Reshaping a nanobody's loops against a Fusobacterium DUF4878 protein

The target is a DUF4878 domain-containing protein from Fusobacterium, and the sequence used here may be just one domain of it.

Target sequence: MKKIFILMILGIFLTSCSNIGKREEITLKEKESLIVLIEDIKNNLQKGETELLEKTLIPSIRNNFAKDEIQNINFSKVNIFNSKPKFLGERATNIVGFNVQSSTIYYEVEYQLKNEEWKIVKFKERRR

The site is largely hydrophobic. The target's strands supply F98, V100, I105, Y107 and F123, its loops add F65, A66, I70, I73 and F75, and the polar N64 and E69 sit in helical segments. The binder is a 112-residue nanobody that meets this surface mainly through its CDR1 and CDR2 loops.

Starting nanobody: EVQLVESGGGLVQAGGSLRLSCVASGIPILLHSMAWYRQPPGNERDWVATIVFIFIDYADSVKGRFTVSRDNAKNTLYLQMNSLEPEDTATYYCWDKANNIWGQGTLVTVSS

In silico complex, binder last:
Amino acid sequence: MKKIFILMILGIFLTSCSNIGKREEITLKEKESLIVLIEDIKNNLQKGETELLEKTLIPSIRNNFAKDEIQNINFSKVNIFNSKPKFLGERATNIVGFNVQSSTIYYEVEYQLKNEEWKIVKFKERRR
Amino acid sequence: EVQLVESGGGLVQAGGSLRLSCVASGIPILLHSMAWYRQPPGNERDWVATIVFIFIDYADSVKGRFTVSRDNAKNTLYLQMNSLEPEDTATYYCWDKANNIWGQGTLVTVSS
Repeated sequence: MKKIFILMILGIFLTSCSNIGKREEITLKEKESLIVLIEDIKNNLQKGETELLEKTLIPSIRNNFAKDEIQNINFSKVNIFNSKPKFLGERATNIVGFNVQSSTIYYEVEYQLKNEEWKIVKFKERRR
Repeated sequence: EVQLVESGGGLVQAGGSLRLSCVASGIPILLHSMAWYRQPPGNERDWVATIVFIFIDYADSVKGRFTVSRDNAKNTLYLQMNSLEPEDTATYYCWDKANNIWGQGTLVTVSS
């Protein structure tokens, strides 16, 4: 009874997802996966763990990533905050802010869904 | 009251190394866009490297030879210059883009 009900639900979702996945629109699950990824990156940074951020950056951005400099940052003293992503198909944008005392820096961040994974494809300092 | 003071310049033979320092006073620079520029004698000021929080980028002419680092406890930006060449001869400046403030510069002379 439970197994049959679960298979029916999965069958309905799979059919709907396959048709949507070939279009410029993405599923709610895919949108939610970006929100979760952003929170995981922030949480990992707070623990001094940069590997998820590095993996999420495309190579052109990752090559400029100052891995050794992150070791010198006490992220418990850095407030990290972000806006909700705005989605356009397989792309999304948000603003990510970093605050220390009276200083704040903002980044415009662009994300691209690639091979079922979100990647950061742009990381640009935003002028105030 | 905000100041940038470069030091560590001098005369060095080709193939040698120098480390430049840029001590910032008055504000923390951790989140600032900071840069190294250089001005060869009789030439315009050229971009060398930029540090923006956790990202660093280099001019092609210095990649692999120069390294930017920061000591946040000392509020100091460094430029480690290795495998120096005579064309690296210049006055080196640090720049705080957030405040549009330059240091006074430090002269590096590389002899052949």

Residues are numbered sequentially along each chain, with no antibody numbering scheme. All structures and binding outcomes here are computed predictions, not measurements. Each mutant is built on the running best, initially the starting nanobody, and compared with it.

We begin with I54W in CDR2. The binder's I54 rests against the target's F65 and I70, and its backbone hydrogen-bonds to that of A66. Relative to the running best, I54W is predicted to make the nanobody a poorer binder. No reliable bound arrangement emerges, so there are no new contacts to read. The rigid double ring of tryptophan may be too big for this spot.

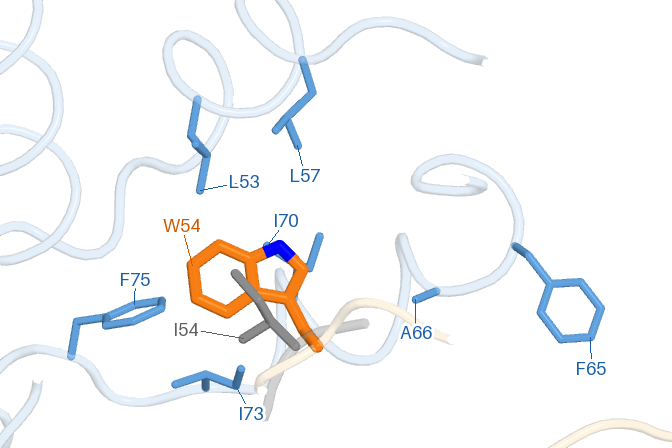
I54W near the target's F65, A66 and I70, with the old side chain in gray, the new one in orange and target residues in blue. Here and below, any dashes link polar atoms that lie close in one sampled model; a bond that most other predictions lack is treated as absent in the text.

I54Y offers the target's F65 and I70 a single ring with a hydroxyl in place of the same isoleucine. If tested, it is expected to come out behind the running best. Again the binder's placement is uncertain. Both aromatics are greasy enough for these neighbors, so shape is the likelier problem.

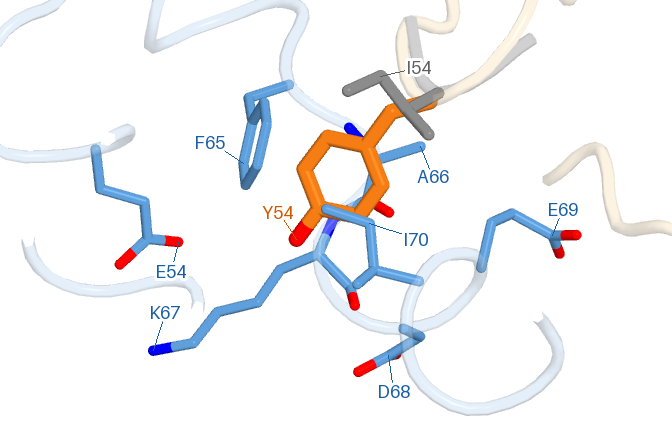
I54Y laid onto the earlier design's pose, near the target's F65, A66 and I70.

L31F moves to CDR1, where the leucine lies on the target's strand residues F98, N99, V100 and I105. Under L31F, predicted binding is worse. The mutant has no dependable pose, perhaps because a broad, flat ring cannot settle among side chains that accommodate a leucine.

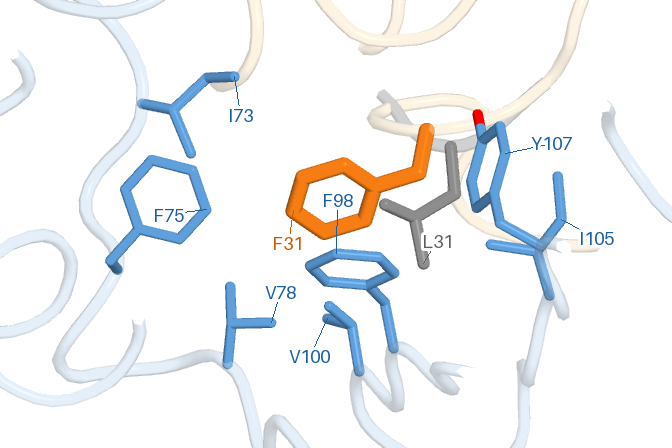
L31F among the target's F98, V100, I105 and Y107.

I51R puts a positive charge on a CDR2 position that touches the target's acidic E69. The sequence containing it is predicted to bind more loosely. A salt bridge looks plausible on paper, but no trustworthy complex appears to support one. Isoleucine at this position often packs into a nanobody's own fold, so arginine might be disturbing the base of the loop.

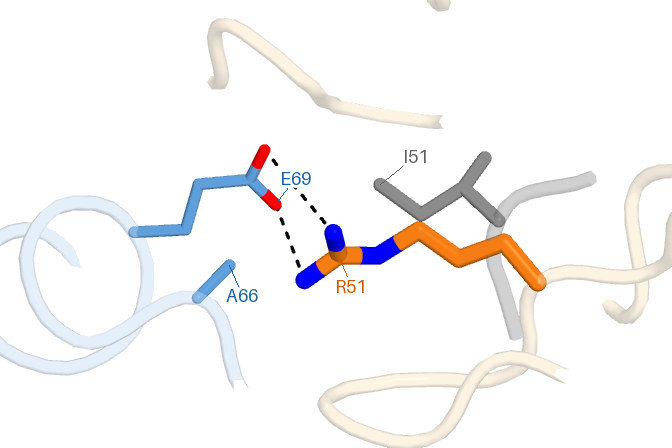
I51R beside the target's A66 and E69.

The next mutant combines I54E and I56N in CDR2. I54 contacts the target's F65 and I70, I56 leans on A66, and their backbones hydrogen-bond to A66 and N64 respectively. The prediction for the pair is impaired binding, and the pose is unresolved. Burying a charge or an amide against hydrophobic surface is usually costly, though the blame cannot be assigned to either mutation alone.

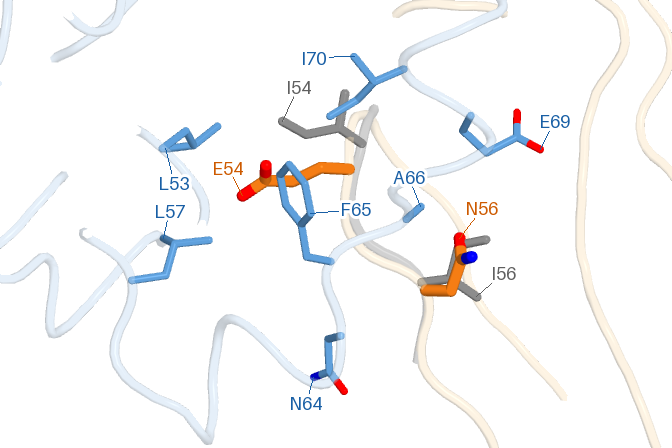
I54E and I56N laid onto the earlier design's pose, near the target's N64, F65, A66 and I70.

L30W enlarges a CDR1 leucine that touches the target's I73. Compared with the running best, it gives a poorer predicted binder. With no convincing placement to inspect, we can only infer that tryptophan is too bulky beside this target loop.

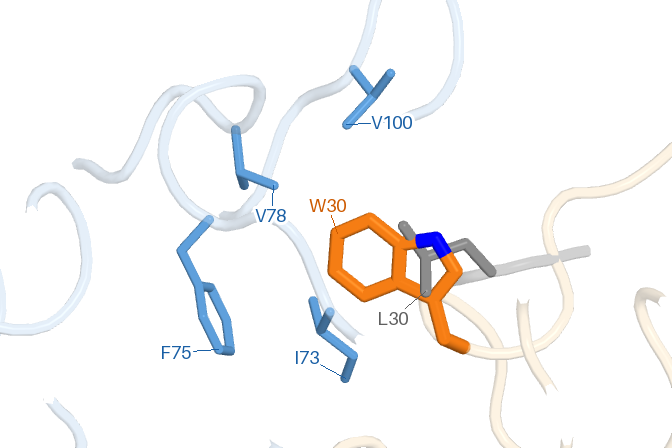
L30W near the target's I73, F75 and V78.

F53S shrinks a CDR2 phenylalanine that nestles among the target's I73, F75, F98 and Y107. This mutant is expected to fall behind the running best. It finds no well-defined position on the target. Serine is small and polar, and probably leaves this aromatic cluster without a hydrophobic partner.

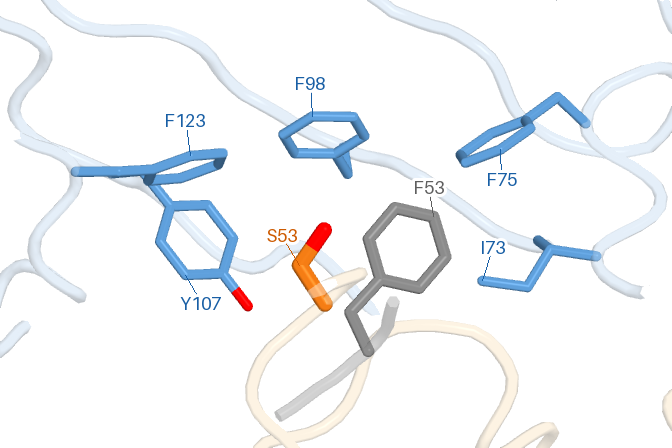
F53S amid the target's I73, F75, F98 and Y107.

L31D returns to the leucine lying on the target's F98, N99, V100 and I105. With aspartate there, modelled binding is worse, and the docking is too uncertain to interpret. Aspartate branches much as leucine does, but its charge would have to shed water against a mostly nonpolar patch.

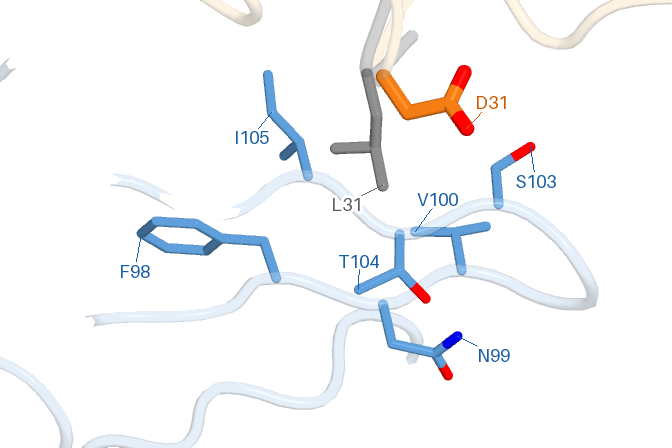
L31D laid onto the earlier design's pose, near the target's F98, N99, V100 and I105.

P28G removes a CDR1 proline that only grazes the target's Q101 and S103. The resulting sequence is predicted to bind about as tightly as before. Glycine makes no consistent contact with the target, suggesting that the proline contributes little in this design. The running best keeps P28.

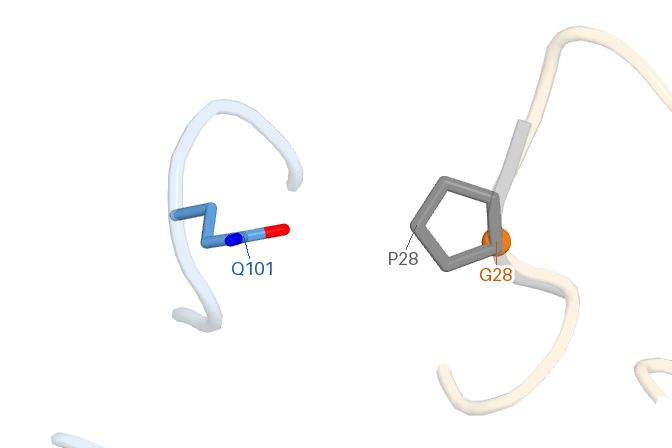
P28G near the target's Q101.

F55I alters a CDR2 residue surrounded by the target's L57, I61, N64, F65 and F123. The computed result is impaired binding, with no credible pose. Isoleucine is still hydrophobic, so the likely loss is the reach and flat face that let phenylalanine span this pocket.

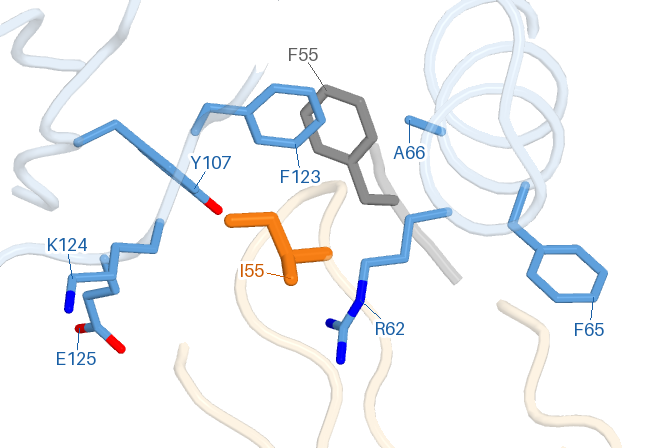
F55I near the target's F65, Y107 and F123.

D57Y replaces a CDR2 aspartate that sits against the target's N64. Relative to the running best, it is predicted to make the nanobody a better binder. Tyrosine also rests on N64, while the binder's I51 loses touch with E69 and its I54 with F65. These contacts do not explain the gain, although a ring could offer N64 a broader surface while retaining a polar tip. D57Y is carried forward.

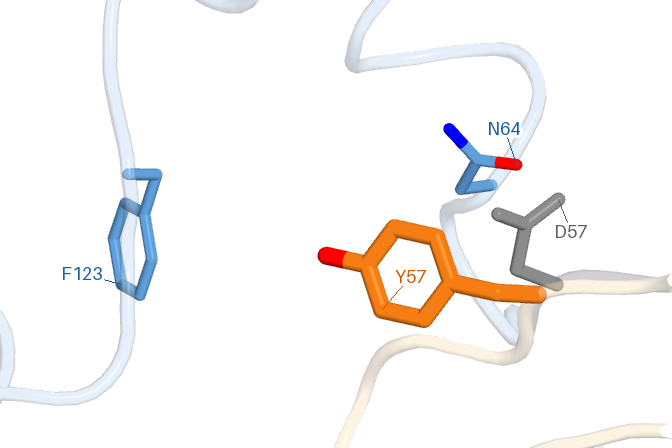
D57Y with the target's N64 and F123.

L31I and F53L arrive together. In the running best, L31 lies on the target's F98, N99, V100, S103 and I105, and F53 on I73, F75, F98 and Y107. If tested, this mutant is expected to come out far ahead.

I31 keeps the leucine's partners, adds V78 and hydrogen-bonds through its backbone to Y107. The binder's L53 retains F75, F98 and Y107 but gives up I73. Elsewhere, the binder's P28, H32 and V52 gain contact with the target's S103, I105 and F123 respectively, while framework R70 loses a backbone hydrogen bond to E69. The loops seem to seat more closely on the strands, but neither mutation can be credited alone. Both join the running best.

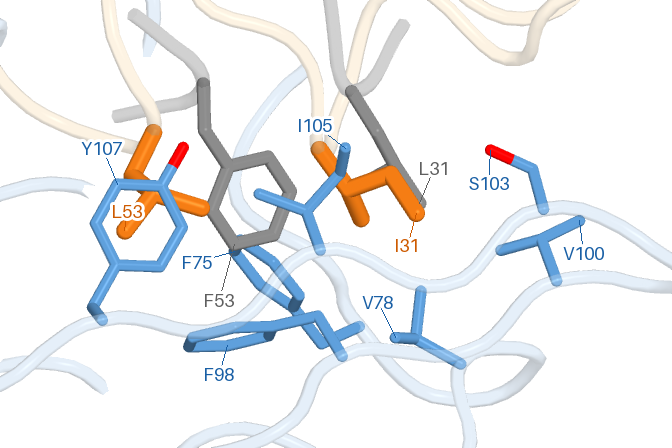
L31I and F53L against the target's F75, V78, F98, V100, I105 and Y107.

L53W puts a large aromatic where the binder's new leucine touches the target's F75, F98 and Y107. Under this mutation, predicted binding is worse. Tryptophan keeps F75 and F98 and reaches L45, but loses Y107, and the binder's S33 gains a hydrogen bond to the target's E125. The larger ring may shift the loop away from a better fit.

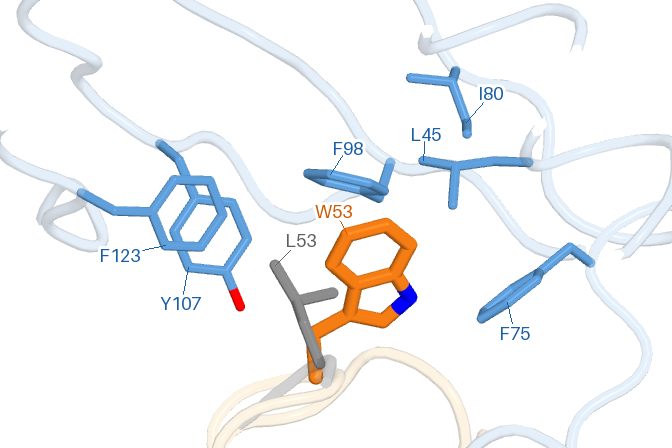
L53W among the target's L45, F75, F98 and Y107.

I54L revisits the CDR2 isoleucine, which now contacts the target's L53, F65 and F75 and retains its backbone bond to A66. The sequence containing it is predicted to bind much more tightly. Leucine keeps F65, F75 and the backbone bond, and trades the target's L53 for I70 and I73. Moving the branch one carbon outward apparently fits the pocket better, without the bulk of tryptophan or tyrosine. I54L is carried forward.

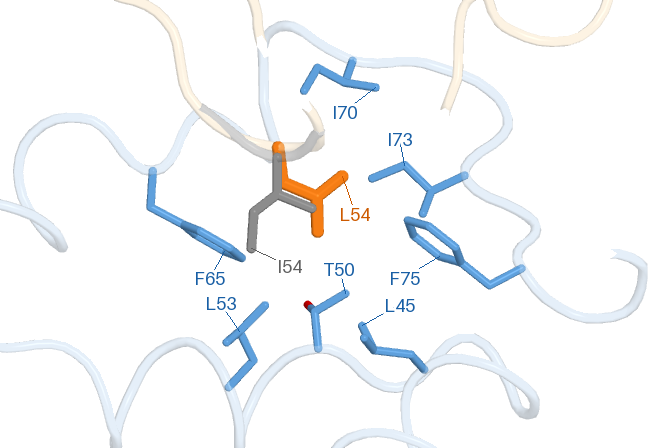
I54L among the target's L53, F65, I70, I73 and F75.

L30I makes the opposite swap in CDR1, at a leucine now resting on the target's F75. The prediction is essentially unaltered binding. Isoleucine touches I73 instead, so one hydrophobic contact seems to substitute for another. The running best keeps L30.

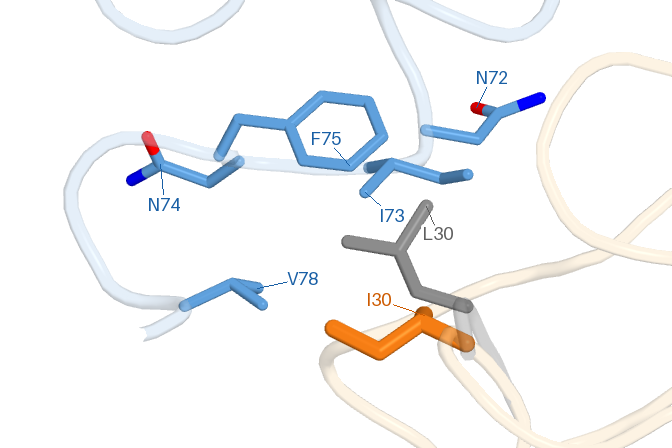
L30I beside the target's I73 and F75.

Y57F removes the hydroxyl from the CDR2 tyrosine lying against the target's N64. Relative to the running best, it yields a poorer predicted binder. Phenylalanine still meets N64, and the binder's L53 regains a contact with F75 that the running best lacks, so the contacts leave the drop unexplained. The hydroxyl may suit a partly exposed position, though no hydrogen bond from it to the target is seen.

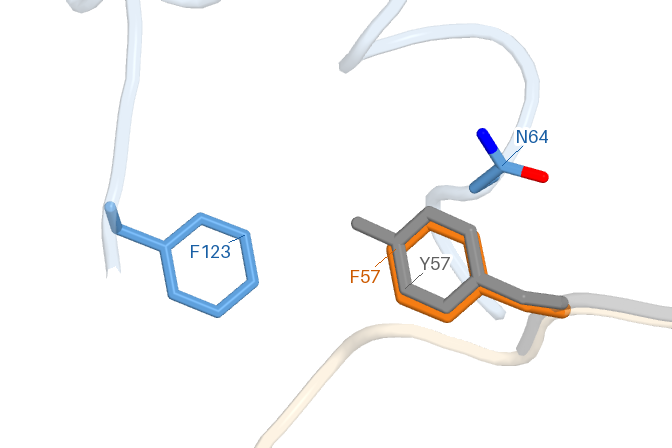
Y57F with the target's N64 and F123.

L53I shifts the branch point of the binder's leucine that now touches the target's F98 and Y107. In a test, it is expected to finish behind the running best. Isoleucine keeps both partners. The binder's L54 gains F98, R70 gains a backbone hydrogen bond to E69, and K97 in CDR3 forms a salt bridge with E125. However, I31 loses V78, I105 and its backbone bond to Y107. Branching next to the backbone at position 53 may unseat CDR1, at a cost the new contacts do not repay.

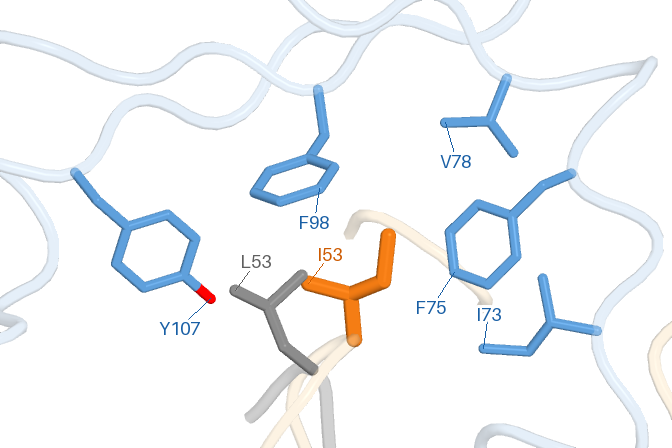
L53I near the target's F75, V78, F98 and Y107.

The best design overall carries L31I, F53L, I54L and D57Y. It is predicted to bind far better than the starting nanobody, and its interface is modelled with confidence.

Final nanobody: EVQLVESGGGLVQAGGSLRLSCVASGIPILIHSMAWYRQPPGNERDWVATIVLLFIYYADSVKGRFTVSRDNAKNTLYLQMNSLEPEDTATYYCWDKANNIWGQGTLVTVSS

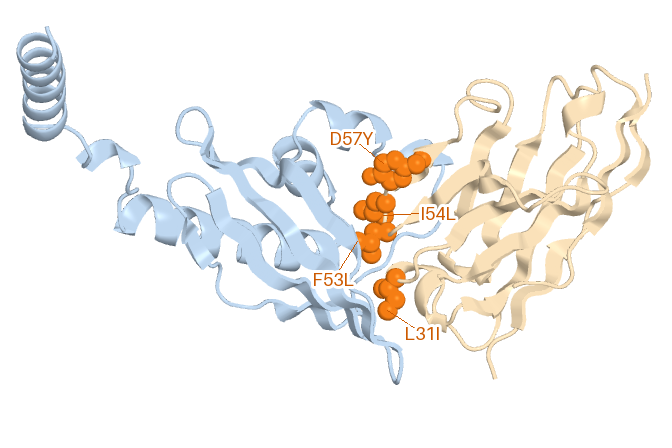
The whole final complex, with the target in pale blue, the binder in pale orange and the side chains that differ from the start as orange spheres.

For this target, the predictions favor closely fitted hydrophobic side chains at binder positions 31, 53, 54 and 55. Isoleucine at 31 covers the target's V78, F98, V100 and I105, and leucine at 53 meets F98 and Y107, a combination supported as a pair. Leucine at 54 fits among F65, I70, I73 and F75, while phenylalanine at 55 spans L57, I61, F65 and F123.

Around that core, tyrosine is preferred at 57 over aspartate or phenylalanine. Backbone hydrogen bonds from binder positions 54 and 56 to the target's A66 and N64 appear in both the starting and final designs and look worth preserving. The binder's framework residues 69 to 73 also lie along the target's E69, Q71 and N72, though they were never mutated. There is some freedom at 28, which tolerates glycine, and at 30, which accepts leucine or isoleucine.

The predictions argue against tryptophan at 30, 53 or 54, tyrosine at 54, phenylalanine or aspartate at 31, serine at 53, arginine at 51 and the polar pairing of I54E with I56N. Being hydrophobic is not enough, since isoleucine trails leucine at 53 and 54 and trails phenylalanine at 55. The favored side chains match the shape of each pocket as well as its chemistry.